The target, a START-like domain-containing protein from Flavobacteriales: MADKQKIELEFSVKSSVRILYQCLSTSTGLSEWFADDVTIKNDQARFEWDGSVEEAKILGKKQDLFIKYQMLEDEGTDYYFEFAIRIDPLTGDVGLFVTDFAEEDEVDEQSRLWESQINELRHILGG

The starting binder, a nanobody of 113 residues: DVQLVESGGGLVQPGGSLRLSCAASESIAGWINLAWYRQGPGEQRELVAVIFKSGTTDYADSVKGRFTISRDNAKNMVYLLMSNLRPEDTAVYYCNRLRGRPWGQGTQVTVSS

Computed backbone of the complex, before any changes:
Amino acid sequence: MADKQKIELEFSVKSSVRILYQCLSTSTGLSEWFADDVTIKNDQARFEWDGSVEEAKILGKKQDLFIKYQMLEDEGTDYYFEFAIRIDPLTGDVGLFVTDFAEEDEVDEQSRLWESQINELRHILGG
Amino acid sequence: DVQLVESGGGLVQPGGSLRLSCAASESIAGWINLAWYRQGPGEQRELVAVIFKSGTTDYADSVKGRFTISRDNAKNMVYLLMSNLRPEDTAVYYCNRLRGRPWGQGTQVTVSS
Repeated sequence: MADKQKIELEFSVKSSVRILYQCLSTSTGLSEWFADDVTIKNDQARFEWDGSVEEAKILGKKQDLFIKYQMLEDEGTDYYFEFAIRIDPLTGDVGLFVTDFAEEDEVDEQSRLWESQINELRHILGG
Repeated sequence: DVQLVESGGGLVQPGGSLRLSCAASESIAGWINLAWYRQGPGEQRELVAVIFKSGTTDYADSVKGRFTISRDNAKNMVYLLMSNLRPEDTAVYYCNRLRGRPWGQGTQVTVSS
């Protein structure tokens, strides 16, 4: 039984908060960068990759601030992944904060995967 | 289950080139990403290159400037063009989506004088 470690990553994103949040929280937005297809309904999400469907529930959300997902395979655990948006009060820069969990020997790989995916999100948002 | 079959590996001299191929059993046009990974002797598997549906690419620092990932959606193929190969590039190379499972057999690349 392996315990997962928390991963906390911060990225700057050139986008309005509203547009960024839509990319993190809607079927259309997530389908542009995160999965082949996404359906969100009634606080449940279906992600499709290479013809396989993975389901998640939305554990919590607040418009323009955060959204937290738990994959069905993690049900009953304290594991999740979360997107949160914060604005630097001095510069006005928009920050995207990603929380995830991975086994100790996978933390570096998982962090690299997030970096690649968020880099694609930046390109979609123009920046 | 979609099958990804790697090929094109072999023995090459340092400084040489190879092109790896990955054939998918289904259309990849809708896939948000595809990637090449490698696993050297006694090492963990590492991400080498990724190409997104948008055409955006990203590379590990160790291969930047030497390797090029591409995809041909019409042929359901992903490629890795490897140039200026070094002994440390010796590994089994795999293609998959990011976080994909399961892994294929891979294709062995050996760089040796």

The site had two parts. One was a helical surface of the target that included Arg112, Leu113, Ser116, Gln117, Glu120 and His123, met mainly by the binder's CDR2 and part of CDR3. The other was a patch of loops and strands, where the target's Trp33, Ala35, Asp36, Trp49, Asp50 and Glu54 met CDR1 and the binder's Arg97. Residues are numbered sequentially along each chain, without an antibody numbering scheme.

All structures and binding effects here were computed rather than measured, and they may be mistaken. Each round tested a substitution in the best design so far and was judged against that design.

Round 1 made T56Q in CDR2, and the short version was that binding would likely worsen. The binder's Thr56 had hydrogen-bonded to the target's Glu120 and rested against His123. Glutamine stayed against His123 and hydrogen-bonded to it, but lost touch with Glu120. The longer, more flexible side chain apparently gained too little to cover that loss, and threonine stayed.

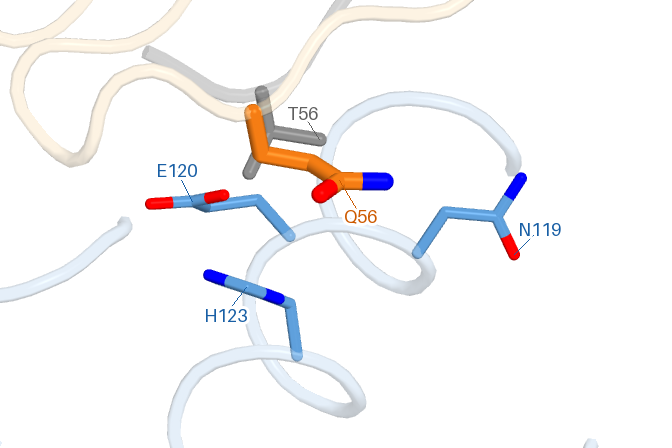
T56Q near the target's Asn119, Glu120 and His123, with the old side chain in gray, the new one in orange and target residues in blue. Only one of the repeated predictions is pictured each time, with dashes for its possible hydrogen bonds; only those that persist from model to model count as bonds in the text.

For round 2's W31I, in CDR1, we would expect weaker binding than for the best design so far. The binder's Trp31 had lain against the target's Asp50, whereas isoleucine only grazed Asp36 and Asp50. The binder's Val2 gained a backbone hydrogen bond to Asp50, but its Asp1 also approached that like charge. A branched aliphatic group was probably a poor replacement for a broad ring. Tryptophan was retained.

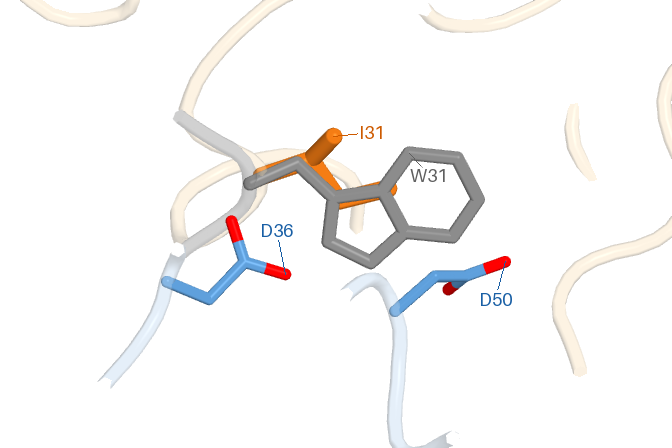
W31I beside the target's Asp36 and Asp50.

Round 3 tried I32F, also in CDR1, and the predicted verdict was highly detrimental. The binder's Ile32 had nestled against the target's Trp33 and Ala35, with its backbone hydrogen-bonded to Asp36. The variant could not be placed reliably on the target, so its contacts were unknown. A rigid ring may have been too bulky for this spot. Isoleucine stayed.

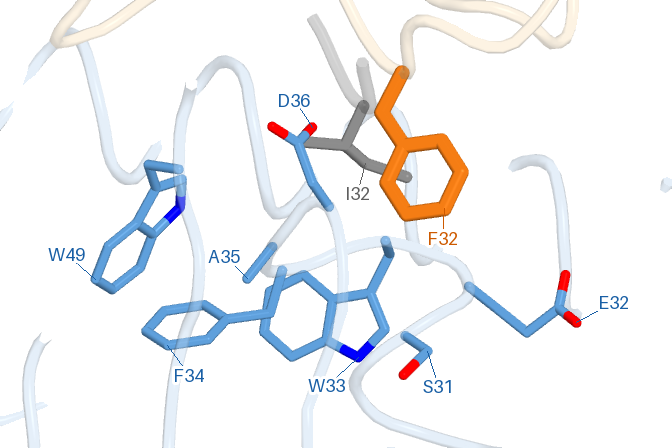
I32F with the target's Ser31 through Asp36 and Trp49.

Round 4's D58E variant, changed in CDR2 and modelled with the target, seemed a much weaker binder. The binder's Asp58 had formed a salt bridge with the target's Arg112 and a hydrogen bond to Ser116. With glutamate, no dependable complex emerged. The charge was unchanged and the side chain just one methylene longer, which suggested that the carboxylate's exact placement mattered. Aspartate was kept.

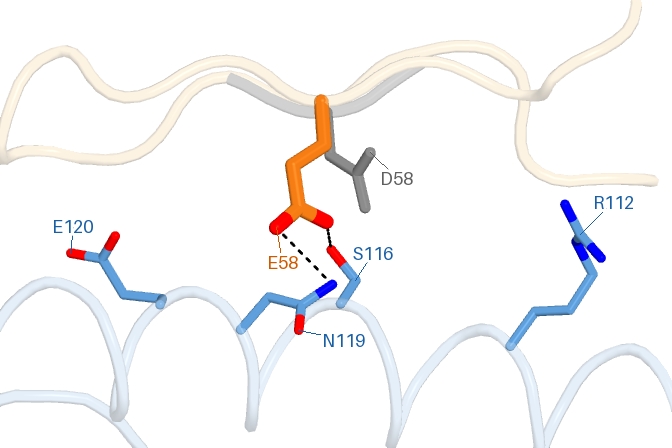
D58E among the target's Arg112, Ser116, Asn119 and Glu120.

Round 5 turned to D58L, and predicted binding worsened sharply. Leucine branches much as aspartate does, but can neither pair with the target's Arg112 nor accept a hydrogen bond from Ser116. Again the binding arrangement was uncertain. Similar shape without polarity seemed insufficient, and the substitution was dropped.

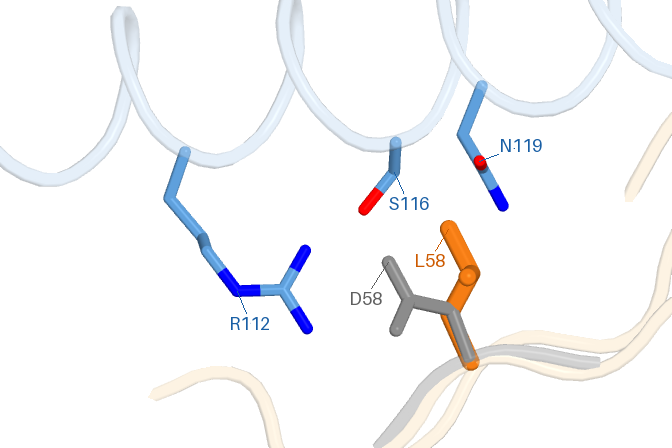
D58L laid onto the earlier design's pose, near the target's Arg112, Ser116 and Asn119.

In round 6, the computed effect of D58W was unfavorable for binding. Tryptophan traded aspartate's polar interactions for packing against the target's Arg112, Glu115 and Ser116, and the backbone of the binder's Tyr59 lost its hydrogen bond to Arg112. The large ring may have recovered some surface contact, which would explain a milder setback than with glutamate or leucine. Aspartate remained.

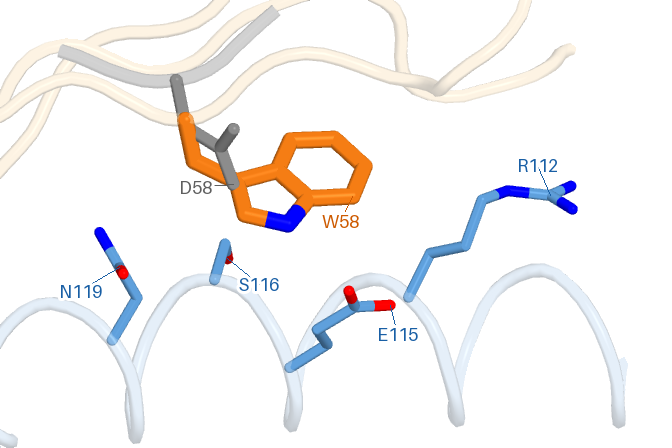
D58W alongside the target's Arg112, Glu115, Ser116 and Asn119.

Round 7 made I32S, and in short, binding was likely to be far worse. No trustworthy placement was found. Serine has the backbone atoms needed to bond with the target's Asp36, but little nonpolar surface to offer Trp33 and Ala35. Isoleucine's packing may have been what held that backbone in position, and it was retained.

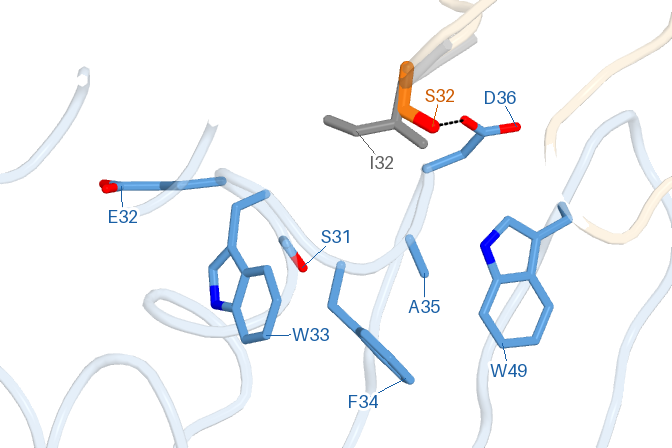
I32S with the target's Ser31 through Asp36 and Trp49.

With I32N in round 8, we would expect much weaker binding than for the best design so far. This complex, too, was unresolved. Asparagine is closer to isoleucine in size, but an amide is costly to bury against nonpolar groups such as the target's Trp33 and Ala35. Together with phenylalanine and serine, it suggested a need for both hydrophobicity and the right shape. Isoleucine stayed.

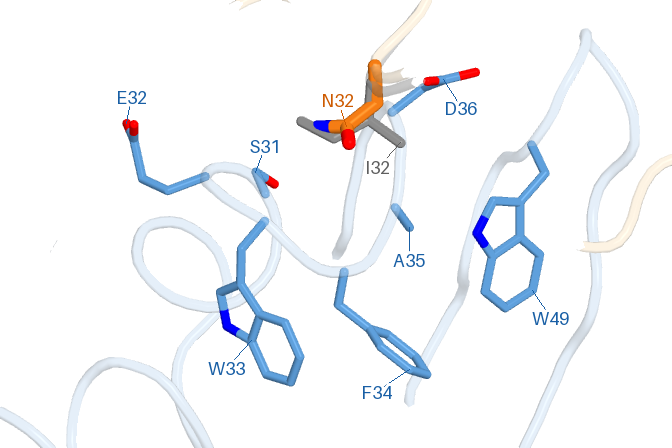
I32N with the target's Ser31 through Asp36 and Trp49.

Round 9 tested T56Y, and the predicted verdict was beneficial. Threonine's hydrogen bond to the target's Glu120 disappeared, but the tyrosine ring lay across Asn119, Glu120 and His123. Glutamine had lost the same bond without gaining this coverage, so broad packing probably made the difference. Polar residues on a helix can still offer a surface for a ring to rest on. This variant became the best design so far.

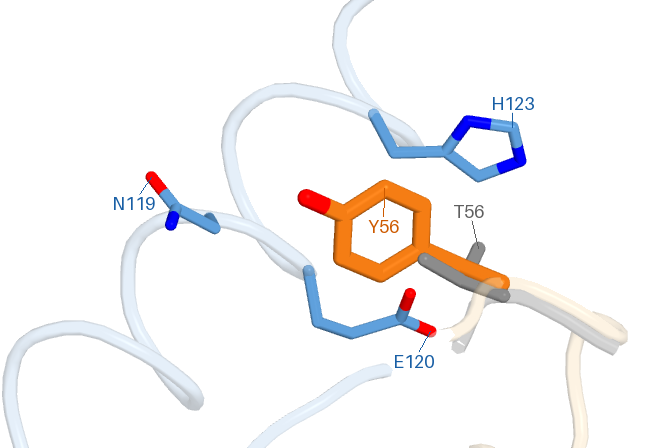
T56Y beside the target's Asn119, Glu120 and His123.

Round 10's S54K variant, changed in CDR2, seemed no different as a binder when modelled. The binder's Ser54 had hydrogen-bonded to the target's Glu120. Lysine instead reached the target's Glu32 for a salt bridge and leaned on Ile124. The new contacts may simply have balanced the lost bond and the cost of ordering a long side chain. Serine was kept.

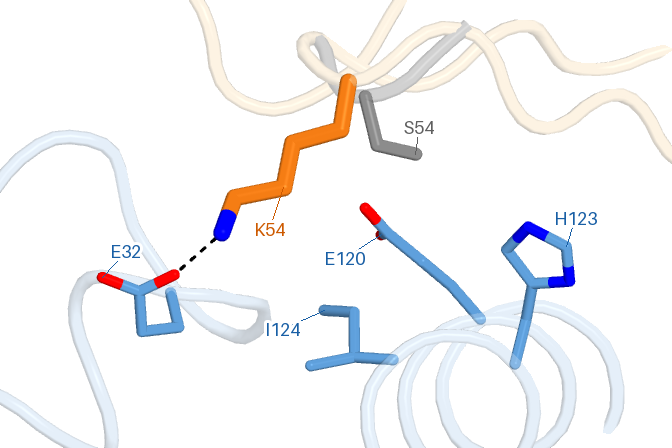
S54K among the target's Glu32, Glu120, His123 and Ile124.

Round 11 examined Y56F, and predicted binding held. Phenylalanine covered the target's Asn119, Glu120 and His123 as tyrosine had. Elsewhere, the binder's Val2 and Arg97 gained packing against Asp50, while its Leu98 lost contact with Gln117. Since removing the hydroxyl made little difference, the ring was probably the useful part of tyrosine. The best design so far kept Tyr56.

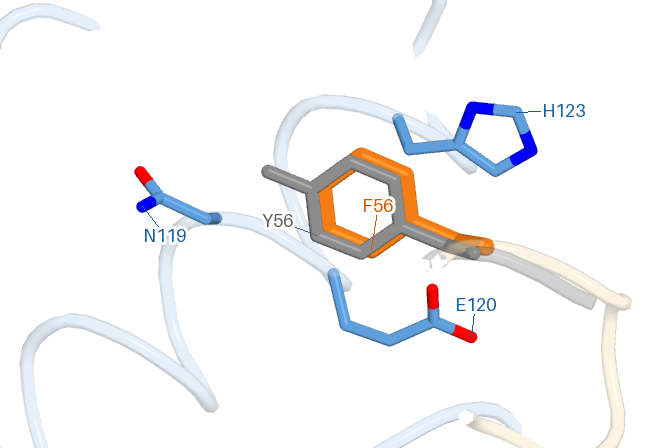
Y56F beside the target's Asn119, Glu120 and His123.

In round 12, the computed effect of F52Q, in CDR2, was strongly unfavorable for binding. The binder's Phe52 had sat against the target's Ser116, Gln117 and Glu120, and without it the model found no reliable arrangement. Glutamine might look suited to those polar neighbors, but a flat, rigid face apparently served better than a flexible amide. Phenylalanine stayed.

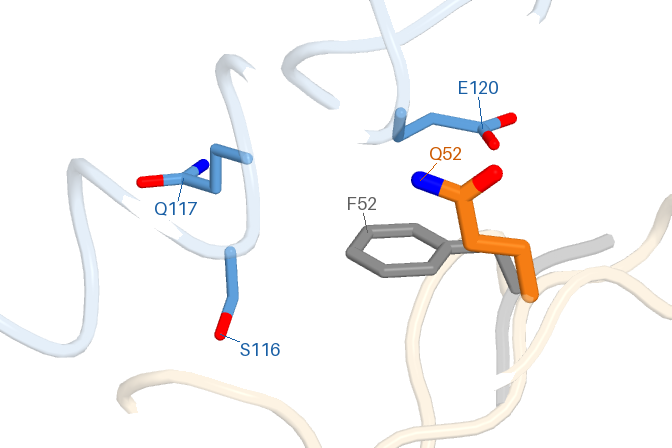
F52Q laid onto the earlier design's pose, near the target's Ser116, Gln117 and Glu120.

Round 13 made W31F, and the short version was likely better binding. Phenylalanine preserved tryptophan's contact with the target's Asp50, and the neighboring binder residue, Ile32, gained packing against the target's Phe34. The smaller ring may have let CDR1 settle more closely while still providing the flat face that isoleucine lacked. W31F joined T56Y in the best design so far.

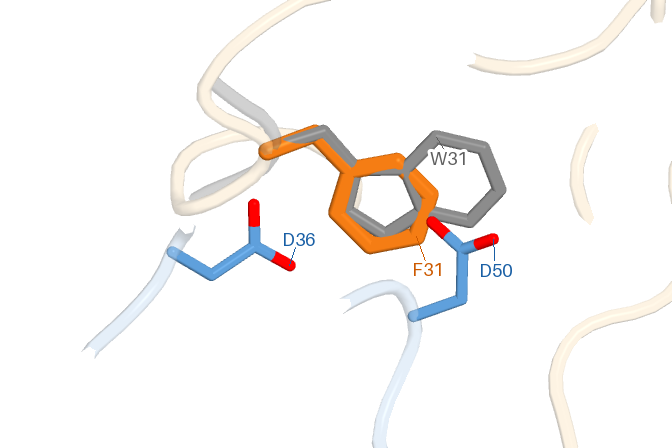
W31F beside the target's Asp36 and Asp50.

For round 14's R99Q, in CDR3, we would expect binding to be weaker than for the best design so far. The binder's Arg99 had lain along the target's Leu113 and hydrogen-bonded to Gln117. Glutamine still touched Leu113 but bonded to Gln110 instead. Arginine's reach, or its positive charge near an acidic target, may have mattered, though this round could not separate the two. Arginine was retained.

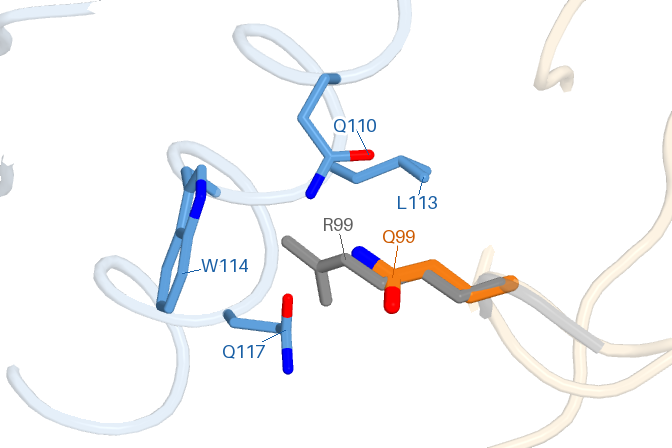
R99Q among the target's Gln110, Leu113, Trp114 and Gln117.

Round 15 tried F31L, and the predicted verdict was highly detrimental. Where phenylalanine had rested on the target's Asp50, leucine only brushed Asp36 and Asp50, and the binder's Ile32 lost its contact with Phe34. Both aliphatic residues tried here had now fared poorly against aromatic ones, suggesting that hydrophobicity alone was not enough. Phenylalanine remained.

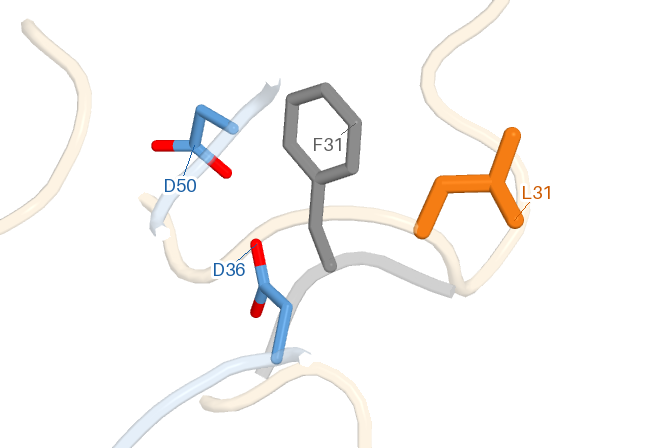
F31L beside the target's Asp36 and Asp50.

Round 16's K53R variant, changed in CDR2, seemed a stronger binder in the modelled complex. The binder's Lys53 had made no lasting contact with the target. Arginine hydrogen-bonded to the backbone of the target's Ser31 and Asp36. With the charge unchanged, the gain probably came from the guanidinium group, whose spread of donors can bridge separate backbone carbonyls. K53R was carried forward with W31F/T56Y.

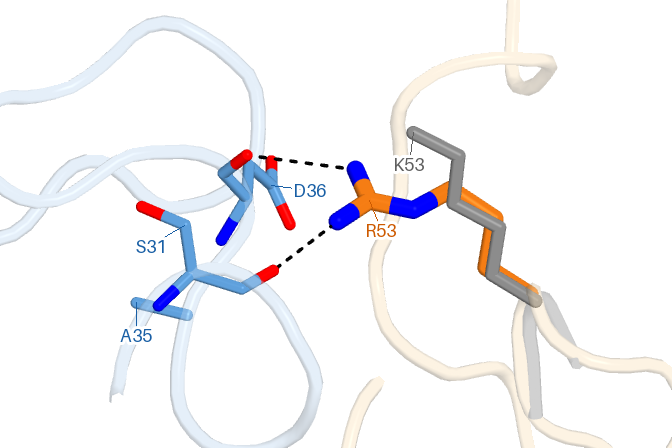
K53R near the target's Ser31, Ala35 and Asp36.

Round 17 concerned R101Y in CDR3, and predicted binding was essentially unchanged. The binder's Arg101 had only skimmed the target's Glu106, and tyrosine found no persistent partner. The binder's Arg97 gained some packing against Asp50, without evident benefit. Position 101 appeared to lie at the margin of the interface, and arginine stayed.

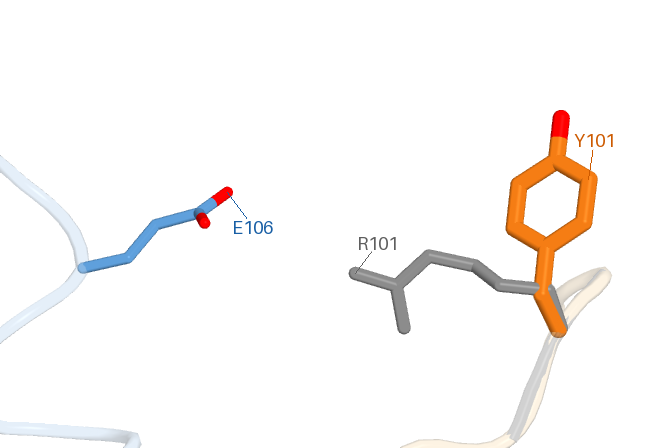
R101Y with the target's Glu106.

In round 18, the computed effect of G30D, in CDR1, was neutral for binding. Both the binder's Gly30 and its replacement made only glancing contact with the target's Asp36. An added carboxylate could have been repelled by this acidic patch, but it apparently stayed too far away to matter. Glycine was kept.

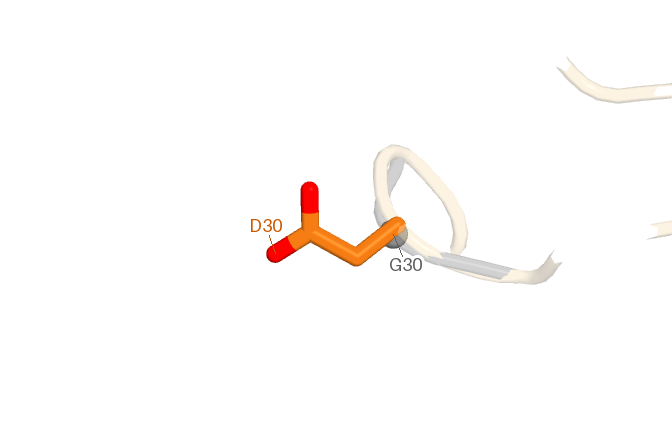
G30D in the binder, with no target residue close enough to be drawn.

The best design overall carried W31F/K53R/T56Y. It was predicted to bind far better than the starting nanobody, and its interface was modelled with confidence.

Its sequence: DVQLVESGGGLVQPGGSLRLSCAASESIAGFINLAWYRQGPGEQRELVAVIFRSGYTDYADSVKGRFTISRDNAKNMVYLLMSNLRPEDTAVYYCNRLRGRPWGQGTQVTVSS

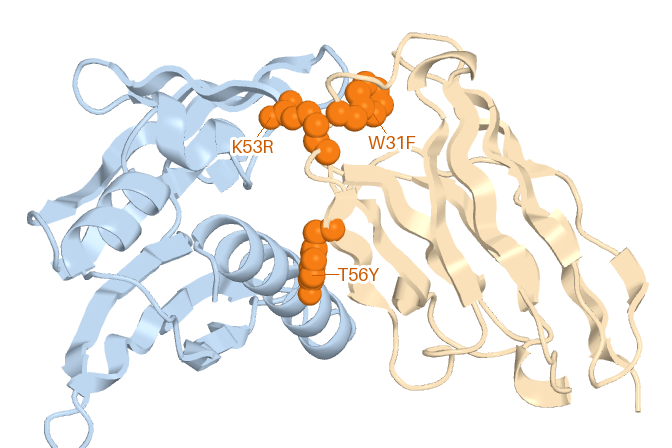
The whole final complex, with the target in pale blue, the binder in pale orange and the side chains that differ from the start as orange spheres.

Along the target's helix, the predictions favored aromatic rings: the binder's Phe52 over Ser116, Gln117 and Glu120, and tyrosine or phenylalanine at position 56 over Asn119, Glu120 and His123. Beside them, they favored a short carboxylate at binder position 58. In the final model, Asp58 hydrogen-bonded to the target's Ser116 and Asn119 and no longer paired with Arg112, so precise polar fit may have mattered more than that salt bridge. The binder's Arg99 suited the same helix, lying along Leu113 and bonding to Gln110 and Gln117.

At the loop and strand patch, the predictions favored a compact aromatic ring at binder position 31 against the target's Asp50, isoleucine at 32 against Trp33, Phe34 and Ala35, and arginine at 53 to reach the target's backbone. The binder's Arg97 lay against Trp49 and formed salt bridges with Asp50 and Glu54, although its importance was never tested by substitution.

Binder positions 30, 54 and 101 each tolerated the one change tried. The changes to avoid, by these predictions, were aliphatic residues at 31, polar or bulkier ones at 32, longer or nonpolar ones at 58, and glutamine at 52, 56 or 99.